Biochemist: The target is a DUF465 domain-containing protein from Alteromonadales: MTIEKHDLLHEFPDHHHTIRHLKMHDNHFAKLFNQYNELDQEVRHIEEGITAKSDEYLETCKKVRVKLKDELFGMIKQTEATL

The starting nanobody is: QVQLVESGGGLVQAGGSLRLSCAASGRTSRIAITGWFRQAQGKEREFVATIRRSDGRTYYTNSVKGRFTISRDDATNTVYLQMNSLKPEDTAIYYCAASEFDYDDDVVPPILFGYWGQGTQVTVSS

Predicted structure:
Amino acid sequence: MTIEKHDLLHEFPDHHHTIRHLKMHDNHFAKLFNQYNELDQEVRHIEEGITAKSDEYLETCKKVRVKLKDELFGMIKQTEATL
Amino acid sequence: QVQLVESGGGLVQAGGSLRLSCAASGRTSRIAITGWFRQAQGKEREFVATIRRSDGRTYYTNSVKGRFTISRDDATNTVYLQMNSLKPEDTAIYYCAASEFDYDDDVVPPILFGYWGQGTQVTVSS
Repeated sequence: MTIEKHDLLHEFPDHHHTIRHLKMHDNHFAKLFNQYNELDQEVRHIEEGITAKSDEYLETCKKVRVKLKDELFGMIKQTEATL
Repeated sequence: QVQLVESGGGLVQAGGSLRLSCAASGRTSRIAITGWFRQAQGKEREFVATIRRSDGRTYYTNSVKGRFTISRDDATNTVYLQMNSLKPEDTAIYYCAASEFDYDDDVVPPILFGYWGQGTQVTVSS
């Protein structure tokens, strides 16, 4: 029973420099980045049985995690295109 | 950095009304969603209502539908919660919260909200 961690650094292994740059220089990116990691931790806690939540809530958190990851990746790609 | 300040809480009789205000200041241009959460003693913080800045779409938790109305005044960066037909079960600390993540689903996890006010007490007596 292994709950896989969806840490953004592991999801975007080829983009670490861009991520570091955005975290330091873009407050909006930094906040969304932190929210993704907190949301991923919440999903893992629910699936591990540490936090009791409905299946509907868990499904919503997973959908939000995907949408937030896509938005973060969009900002990464946009930054790399302008460098 | 965004600061949120709630006002309008207080003691009211069952069946009465209150209007909560949430004034936002600072760098508010990135705020995509503003909403209200509440926490009764001994309970988890629960979603009450949100309003999306881009299109004004609103969402409500089932227990407040038809009784509560969320609205926004862009000129003053203020979001309101009009609470009508109040019940003792509505007694809670009400928190204003804001998110920079633009999300349009009607289930809104608190973790998406990066800015929180200090809360305002609403007490509904029977």

How does it sit?

Structural biologist: It lies against the target's helices, mostly through CDR3. Numbering sequentially along each chain, binder Phe101 meets target Lys67, Leu68 and Glu71, while binder Ile111 meets Glu38 and Leu39. Outside that loop, binder Arg30 touches target His28, and framework Glu44 pairs with target Lys53. Every structure and outcome here is a computational estimate, with nothing measured.

Biochemist: In CDR3, Asp104 forms a salt bridge with target Lys67, and Tyr115 rests against target Lys31. Before I order Asp104Tyr with Tyr115Trp, do they hurt binding?

Structural biologist: Yes, predicted binding suffers badly, and the mutant has no reliable placement. Losing the charge pair or adding bulk could be responsible; the swaps can't be separated.

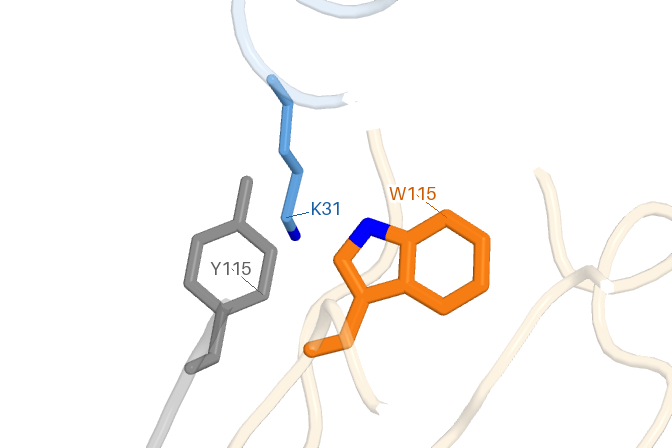
Tyr115Trp beside target Lys31, with the old side chain gray, the new one orange and target residues blue. Here and below, any dashes link polar atoms that lie close in one sampled model; a bond that most other predictions lack is treated as absent in the text.

Biochemist: Pro110 grazes target Tyr57. Leu112 touches target Val64 and hydrogen-bonds to Gln35 through its backbone. Is Pro110His with Leu112Arg a gain-of-affinity pair?

Structural biologist: No, predicted affinity falls sharply, leaving no dependable pose. Removing proline may loosen the loop, or arginine may bring charge into a nonpolar contact.

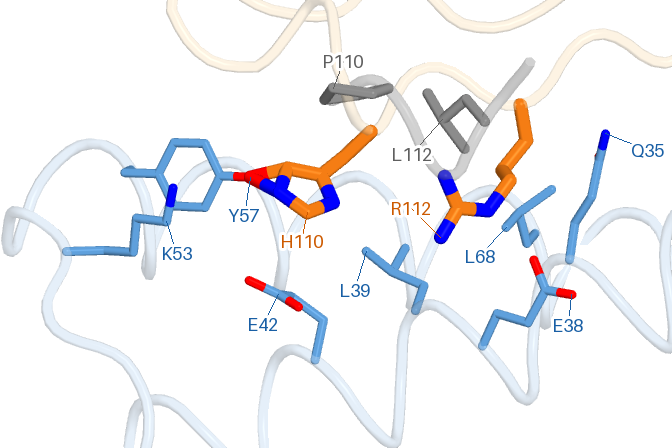
Pro110His and Leu112Arg, with target residues including Gln35, Glu38 and Tyr57.

Biochemist: Val107 lies against target Thr60. How would Val107Ile change the interaction?

Structural biologist: It likely wouldn't. Isoleucine also reaches target Glu56, and binder Gly114 gains a backbone hydrogen bond to Lys31, but without a predicted benefit. The parent sequence stays.

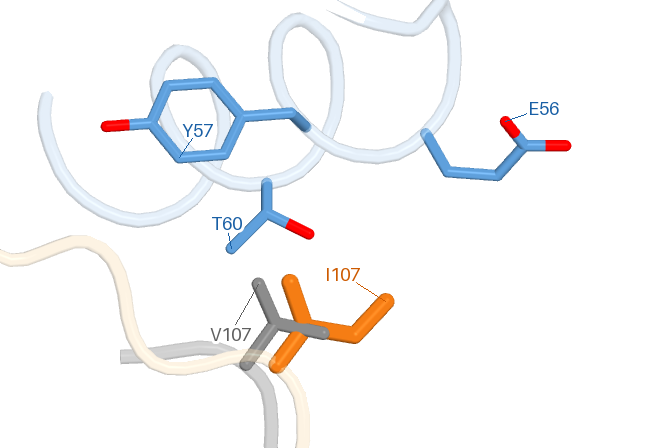
Val107Ile beside target Glu56, Tyr57 and Thr60.

Biochemist: Is binding enhanced by Leu112Ile alone, at that contact with target Gln35 and Val64?

Structural biologist: Yes, it's predicted to be, and this becomes the parent sequence. The backbone bond to Gln35 survives, but the Val64 contact goes, and binder Pro109 leaves target Tyr57. Those contacts don't explain the gain.

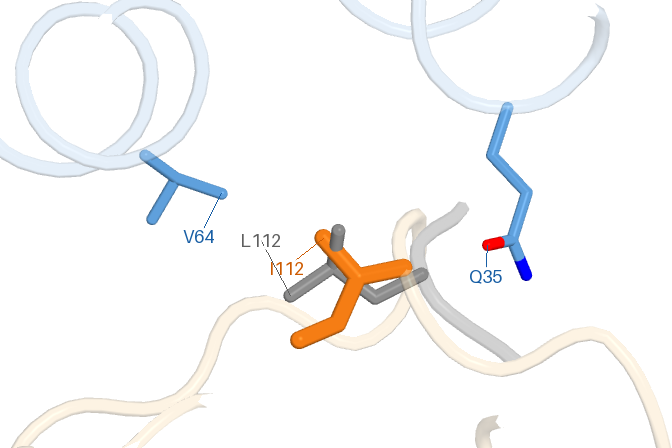
Leu112Ile beside target Gln35 and Val64.

Biochemist: Ile112 now holds that backbone bond to target Gln35. Tighter or looser after Ile112Gln?

Structural biologist: Much looser in the prediction, with no trustworthy pose. Glutamine has the same backbone, so I infer that a nonpolar side chain matters here.

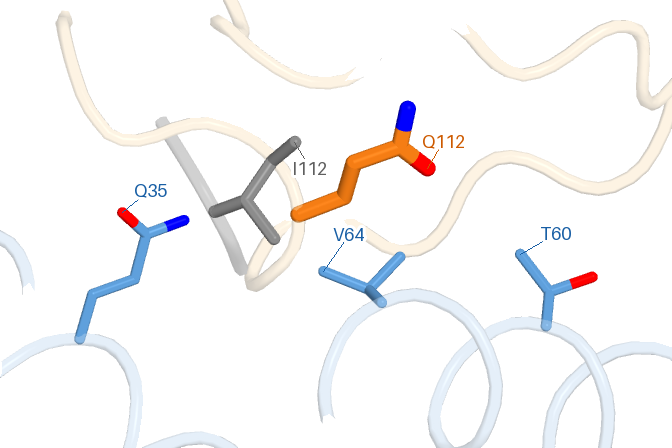
Ile112Gln with target Gln35, Thr60 and Val64.

Biochemist: Phe101 sits against target Lys67, Leu68 and Glu71, and Val107 against Thr60. Would Phe101Ser with Val107Thr hurt?

Structural biologist: Yes, severely, by prediction; the complex becomes uncertain. Both swaps trade hydrophobic surface for a hydroxyl, so either could contribute.

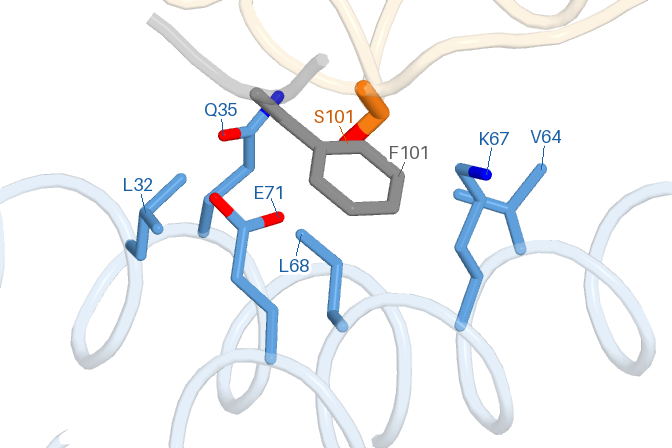
Phe101Ser with target residues including Val64, Lys67, Leu68 and Glu71.

Biochemist: Gly114 only brushes target Lys31 and Gln35. Does Gly114Asn gain affinity?

Structural biologist: No, predicted affinity is about the same, so glycine stays. Asparagine hydrogen-bonds to Gln35, perhaps only repaying the cost of shedding water.

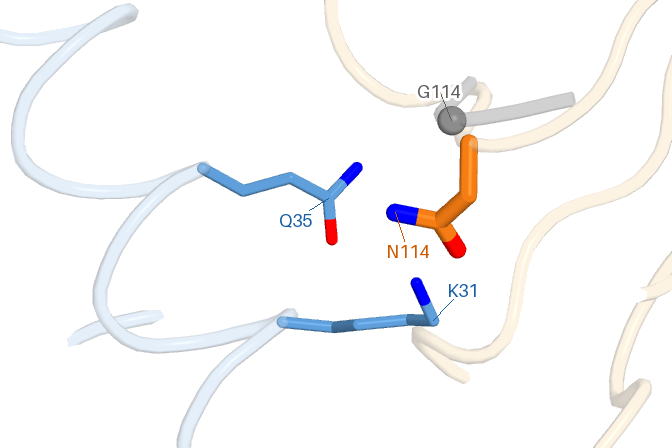
Gly114Asn beside target Lys31 and Gln35.

Biochemist: Pro109 now touches target Thr60 and Val64, and Tyr115 still meets Lys31. What would Pro109Ile with Tyr115Ser do?

Structural biologist: They would strengthen the modelled interaction, and both enter the parent sequence. Ile109 spans target Tyr57, Thr60, Cys61 and Val64, while Ser115 hardly reaches Lys31. Binder Val107 gains Tyr57, and Ile111 gains a backbone bond to Gln35. Binder Glu44 loses its salt bridge, Glu100 its packing against Lys31, and Tyr103 its contact with Lys67. Better filling of a largely nonpolar patch is plausible, but neither swap can take sole credit.

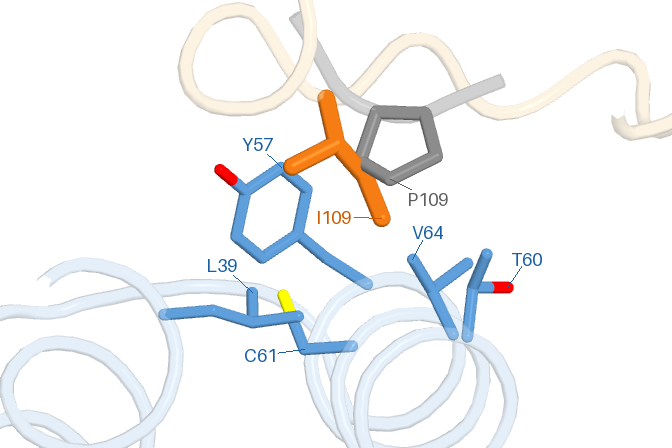
Pro109Ile with target Leu39, Tyr57, Thr60, Cys61 and Val64.

Biochemist: Phe101 now covers target Val64 as well as Lys67, Leu68 and Glu71, while Ser115 skims Lys31. Do Phe101Arg and Ser115Glu enhance binding?

Structural biologist: No, predicted binding is greatly diminished, without a credible pose. Each new charge has an opposite one nearby on the target, but that may not replace the ring's packing. Either swap could be at fault.

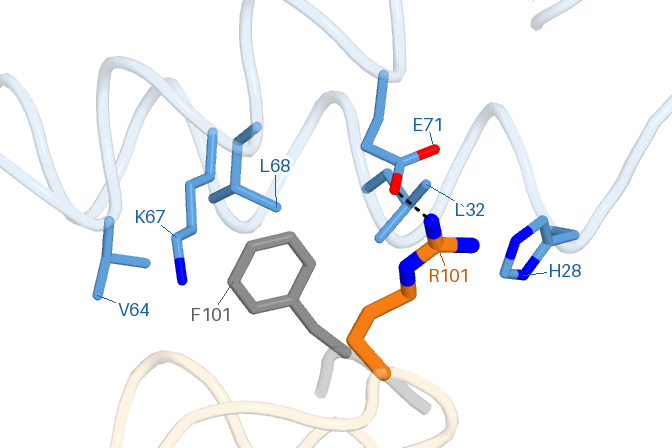
Phe101Arg with target residues including Val64, Lys67, Leu68 and Glu71.

Biochemist: Ile109 fills the patch from target Tyr57 to Val64. Tighter or looser with Ile109Lys?

Structural biologist: Far looser, as computed, and no placement is convincing. Burying a charge on that uncharged patch is probably costly.

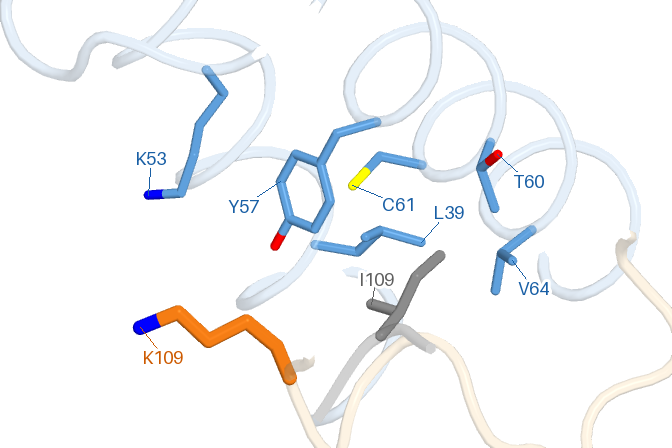
Ile109Lys with target residues including Tyr57, Thr60, Cys61 and Val64.

Biochemist: Val107 touches target Tyr57 and Thr60, and Ile112 bonds to Gln35. Before I order Val107Ala with Ile112Leu, is there any harm?

Structural biologist: No, the pair is predicted to be essentially neutral, and isn't kept. Ala107 retains only Thr60, Leu112 keeps the backbone bond, and binder Ile111 loses target Leu39. Opposing effects could be hidden here.

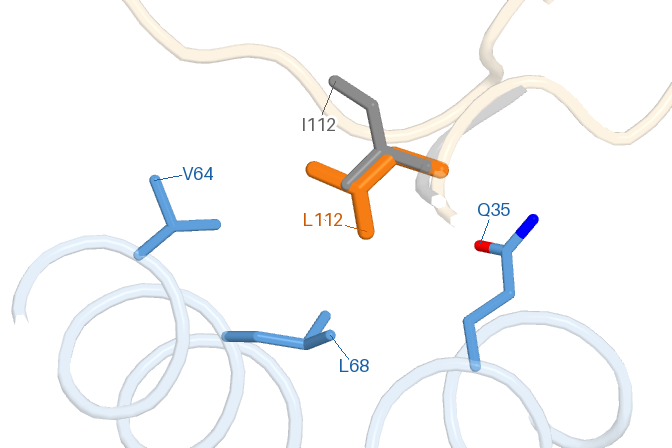
Ile112Leu beside target Gln35, Val64 and Leu68.

Biochemist: Phe113 makes only a glancing contact with target Gln35. Is Phe113Ile a gain-of-affinity swap?

Structural biologist: No, predicted affinity drops steeply, and the pose is unreliable. So faint a contact doesn't explain that.

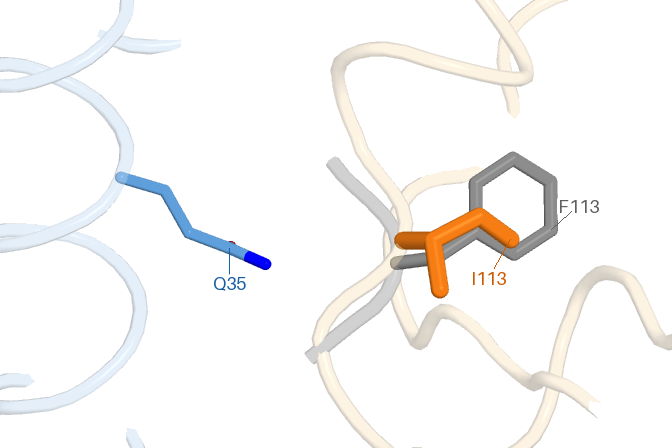
Phe113Ile laid onto the parent's pose, beside target Gln35.

Biochemist: How would Val107His change things, where valine meets target Tyr57 and Thr60?

Structural biologist: It would greatly weaken predicted binding, with no settled pose. Isoleucine was tolerated, as was alanine in a pair, so a bulky polar ring may fit poorly.

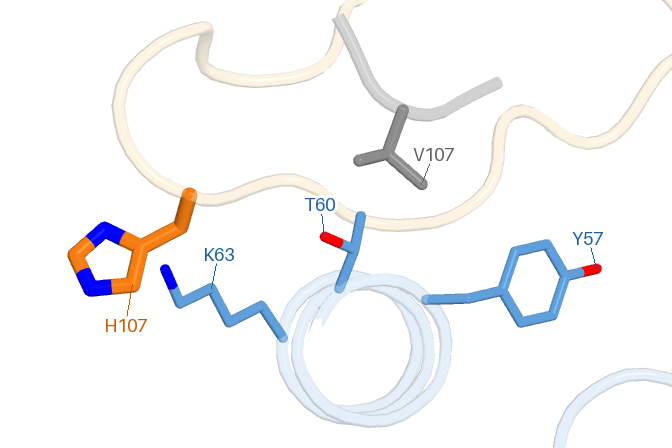
Val107His laid onto the parent's pose, with target Tyr57, Thr60 and Lys63.

Biochemist: Back at Phe113, just brushing target Gln35, does Phe113Val enhance binding?

Structural biologist: No, it's heavily diminished in the prediction, again without a dependable pose. Hydrophobicity alone seems insufficient here.

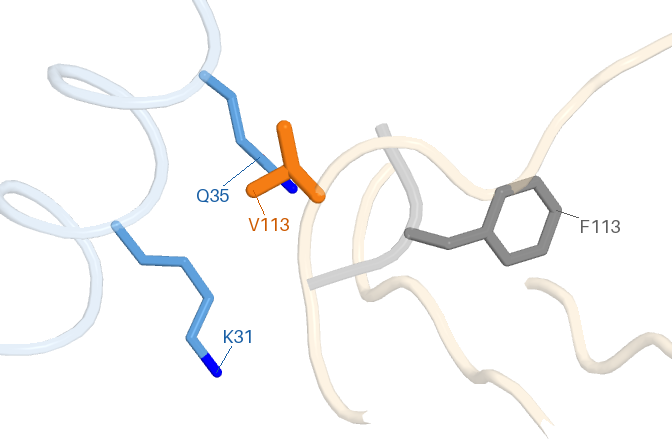
Phe113Val laid onto the parent's pose, with target Lys31 and Gln35.

Biochemist: Ile111 contacts target Gln35, Glu38, Leu39 and Glu42, with a backbone bond to Gln35. Tighter or looser after Ile111Leu?

Structural biologist: Neither, really, by prediction, so isoleucine stays. Leucine loses Gln35 but keeps the rest, suggesting that similar nonpolar bulk is enough.

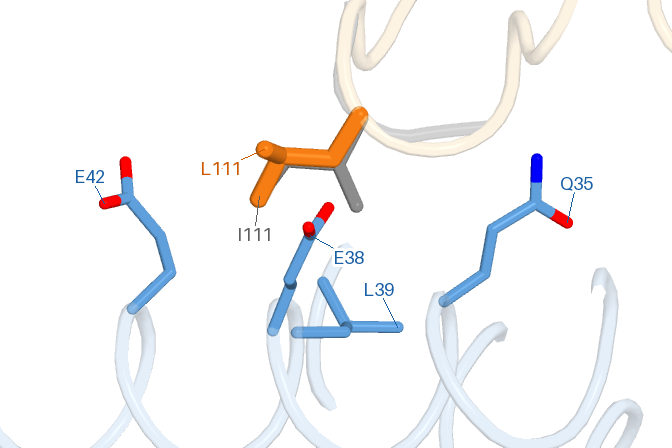
Ile111Leu with target Gln35, Glu38, Leu39 and Glu42.

Biochemist: Does Phe101His hurt, given the ring's contacts with target Val64, Lys67, Leu68 and Glu71?

Structural biologist: Yes, predicted binding suffers. Histidine hydrogen-bonds to target Gln35 but keeps only Leu68 of the old contacts. The bond apparently can't replace broad hydrophobic coverage.

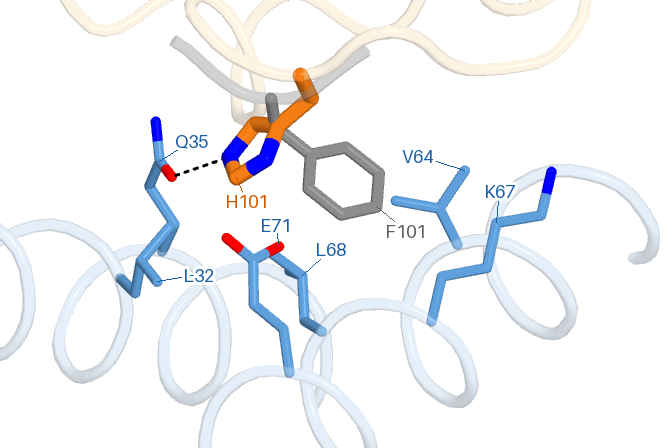
Phe101His with target residues including Gln35, Val64 and Leu68.

Biochemist: Would Phe113Asn raise affinity, at that light contact with target Gln35?

Structural biologist: No, predicted affinity falls greatly, with no reliable complex. Since polar and aliphatic replacements both fail, I suspect the ring supports CDR3's own shape.

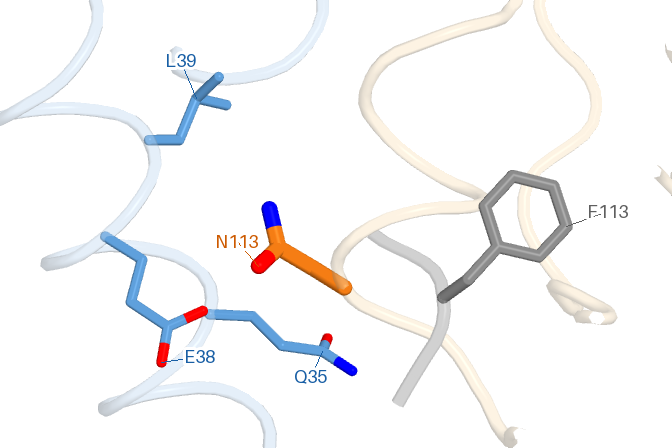
Phe113Asn with target Gln35, Glu38 and Leu39.

Biochemist: Ile112 has its backbone bond to target Gln35. How would Ile112Leu alone change the interaction?

Structural biologist: It's predicted to strengthen it, giving a new parent sequence. Leucine keeps the bond and regains target Val64. This reverses the earlier preference, so the better isomer may depend on the Ile109 and Ser115 background. It also suggests Val107Ala offset this gain in the paired mutant.

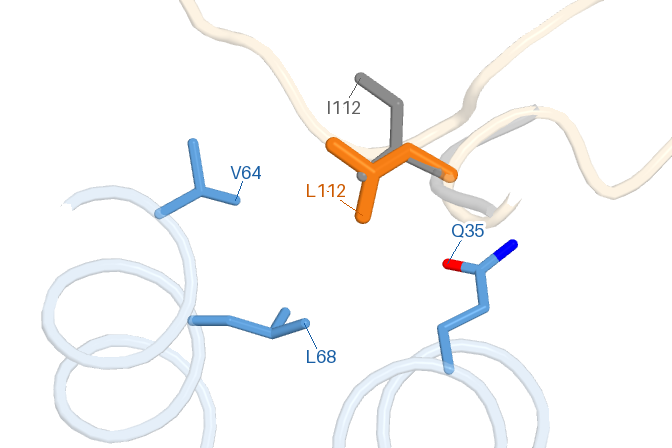
Ile112Leu with target Gln35, Val64 and Leu68.

Biochemist: Tyr103 rests on target Val64. Does Tyr103Trp enhance binding?

Structural biologist: No, predicted binding is diminished. Tryptophan still touches only Val64, and binder Ile111 loses its packing against target Gln35. The larger ring may nudge the loop out of place.

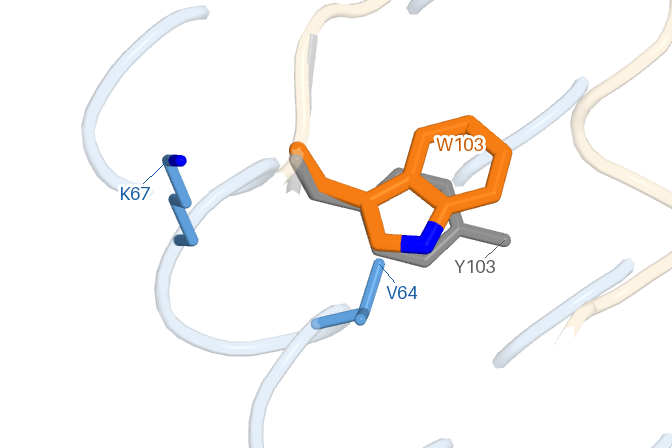
Tyr103Trp beside target Val64 and Lys67.

Biochemist: Which design comes out best overall?

Structural biologist: The one with Pro109Ile and Tyr115Ser, and leucine restored at 112. Its interface is modelled with confidence, and its predicted binding is far better than the start's: QVQLVESGGGLVQAGGSLRLSCAASGRTSRIAITGWFRQAQGKEREFVATIRRSDGRTYYTNSVKGRFTISRDDATNTVYLQMNSLKPEDTAIYYCAASEFDYDDDVVIPILFGSWGQGTQVTVSS

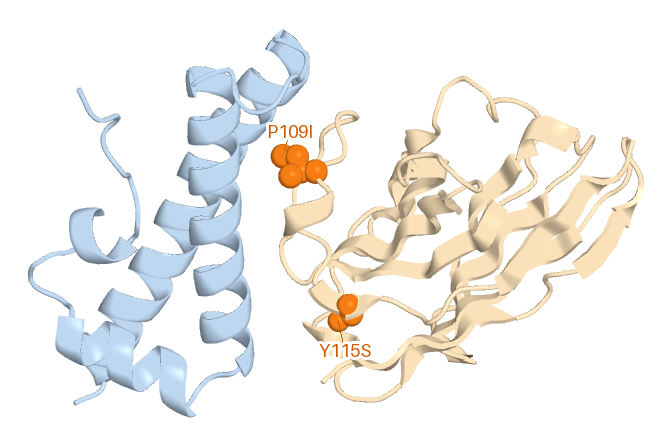
The final complex, with the target pale blue, the binder pale orange and side chains differing from the start as orange spheres.

Biochemist: So what does this target want from a binder?

Structural biologist: The predictions favor hydrophobic CDR3 side chains laid along its helices. Binder Phe101 covers target Val64, Lys67, Leu68 and Glu71, with Tyr103 also on Val64. A modest aliphatic residue suits 107, by target Tyr57 and Thr60, and isoleucine suits 109, over Thr60, Cys61 and Val64. Position 111 takes isoleucine or leucine near target Leu39, and 112 prefers leucine in this background; both Ile111 and Leu112 bond to target Gln35 through their backbones. At the edge, binder Arg30 and Glu100 meet target His28, and Glu100 pairs with Lys31.

They also favor keeping Phe113, despite its scant contact. They disfavor lysine at 109, glutamine at 112, histidine at 101 or 107, and tryptophan at 103. An added hydrogen bond alone brings no predicted gain, particularly when it costs nonpolar packing.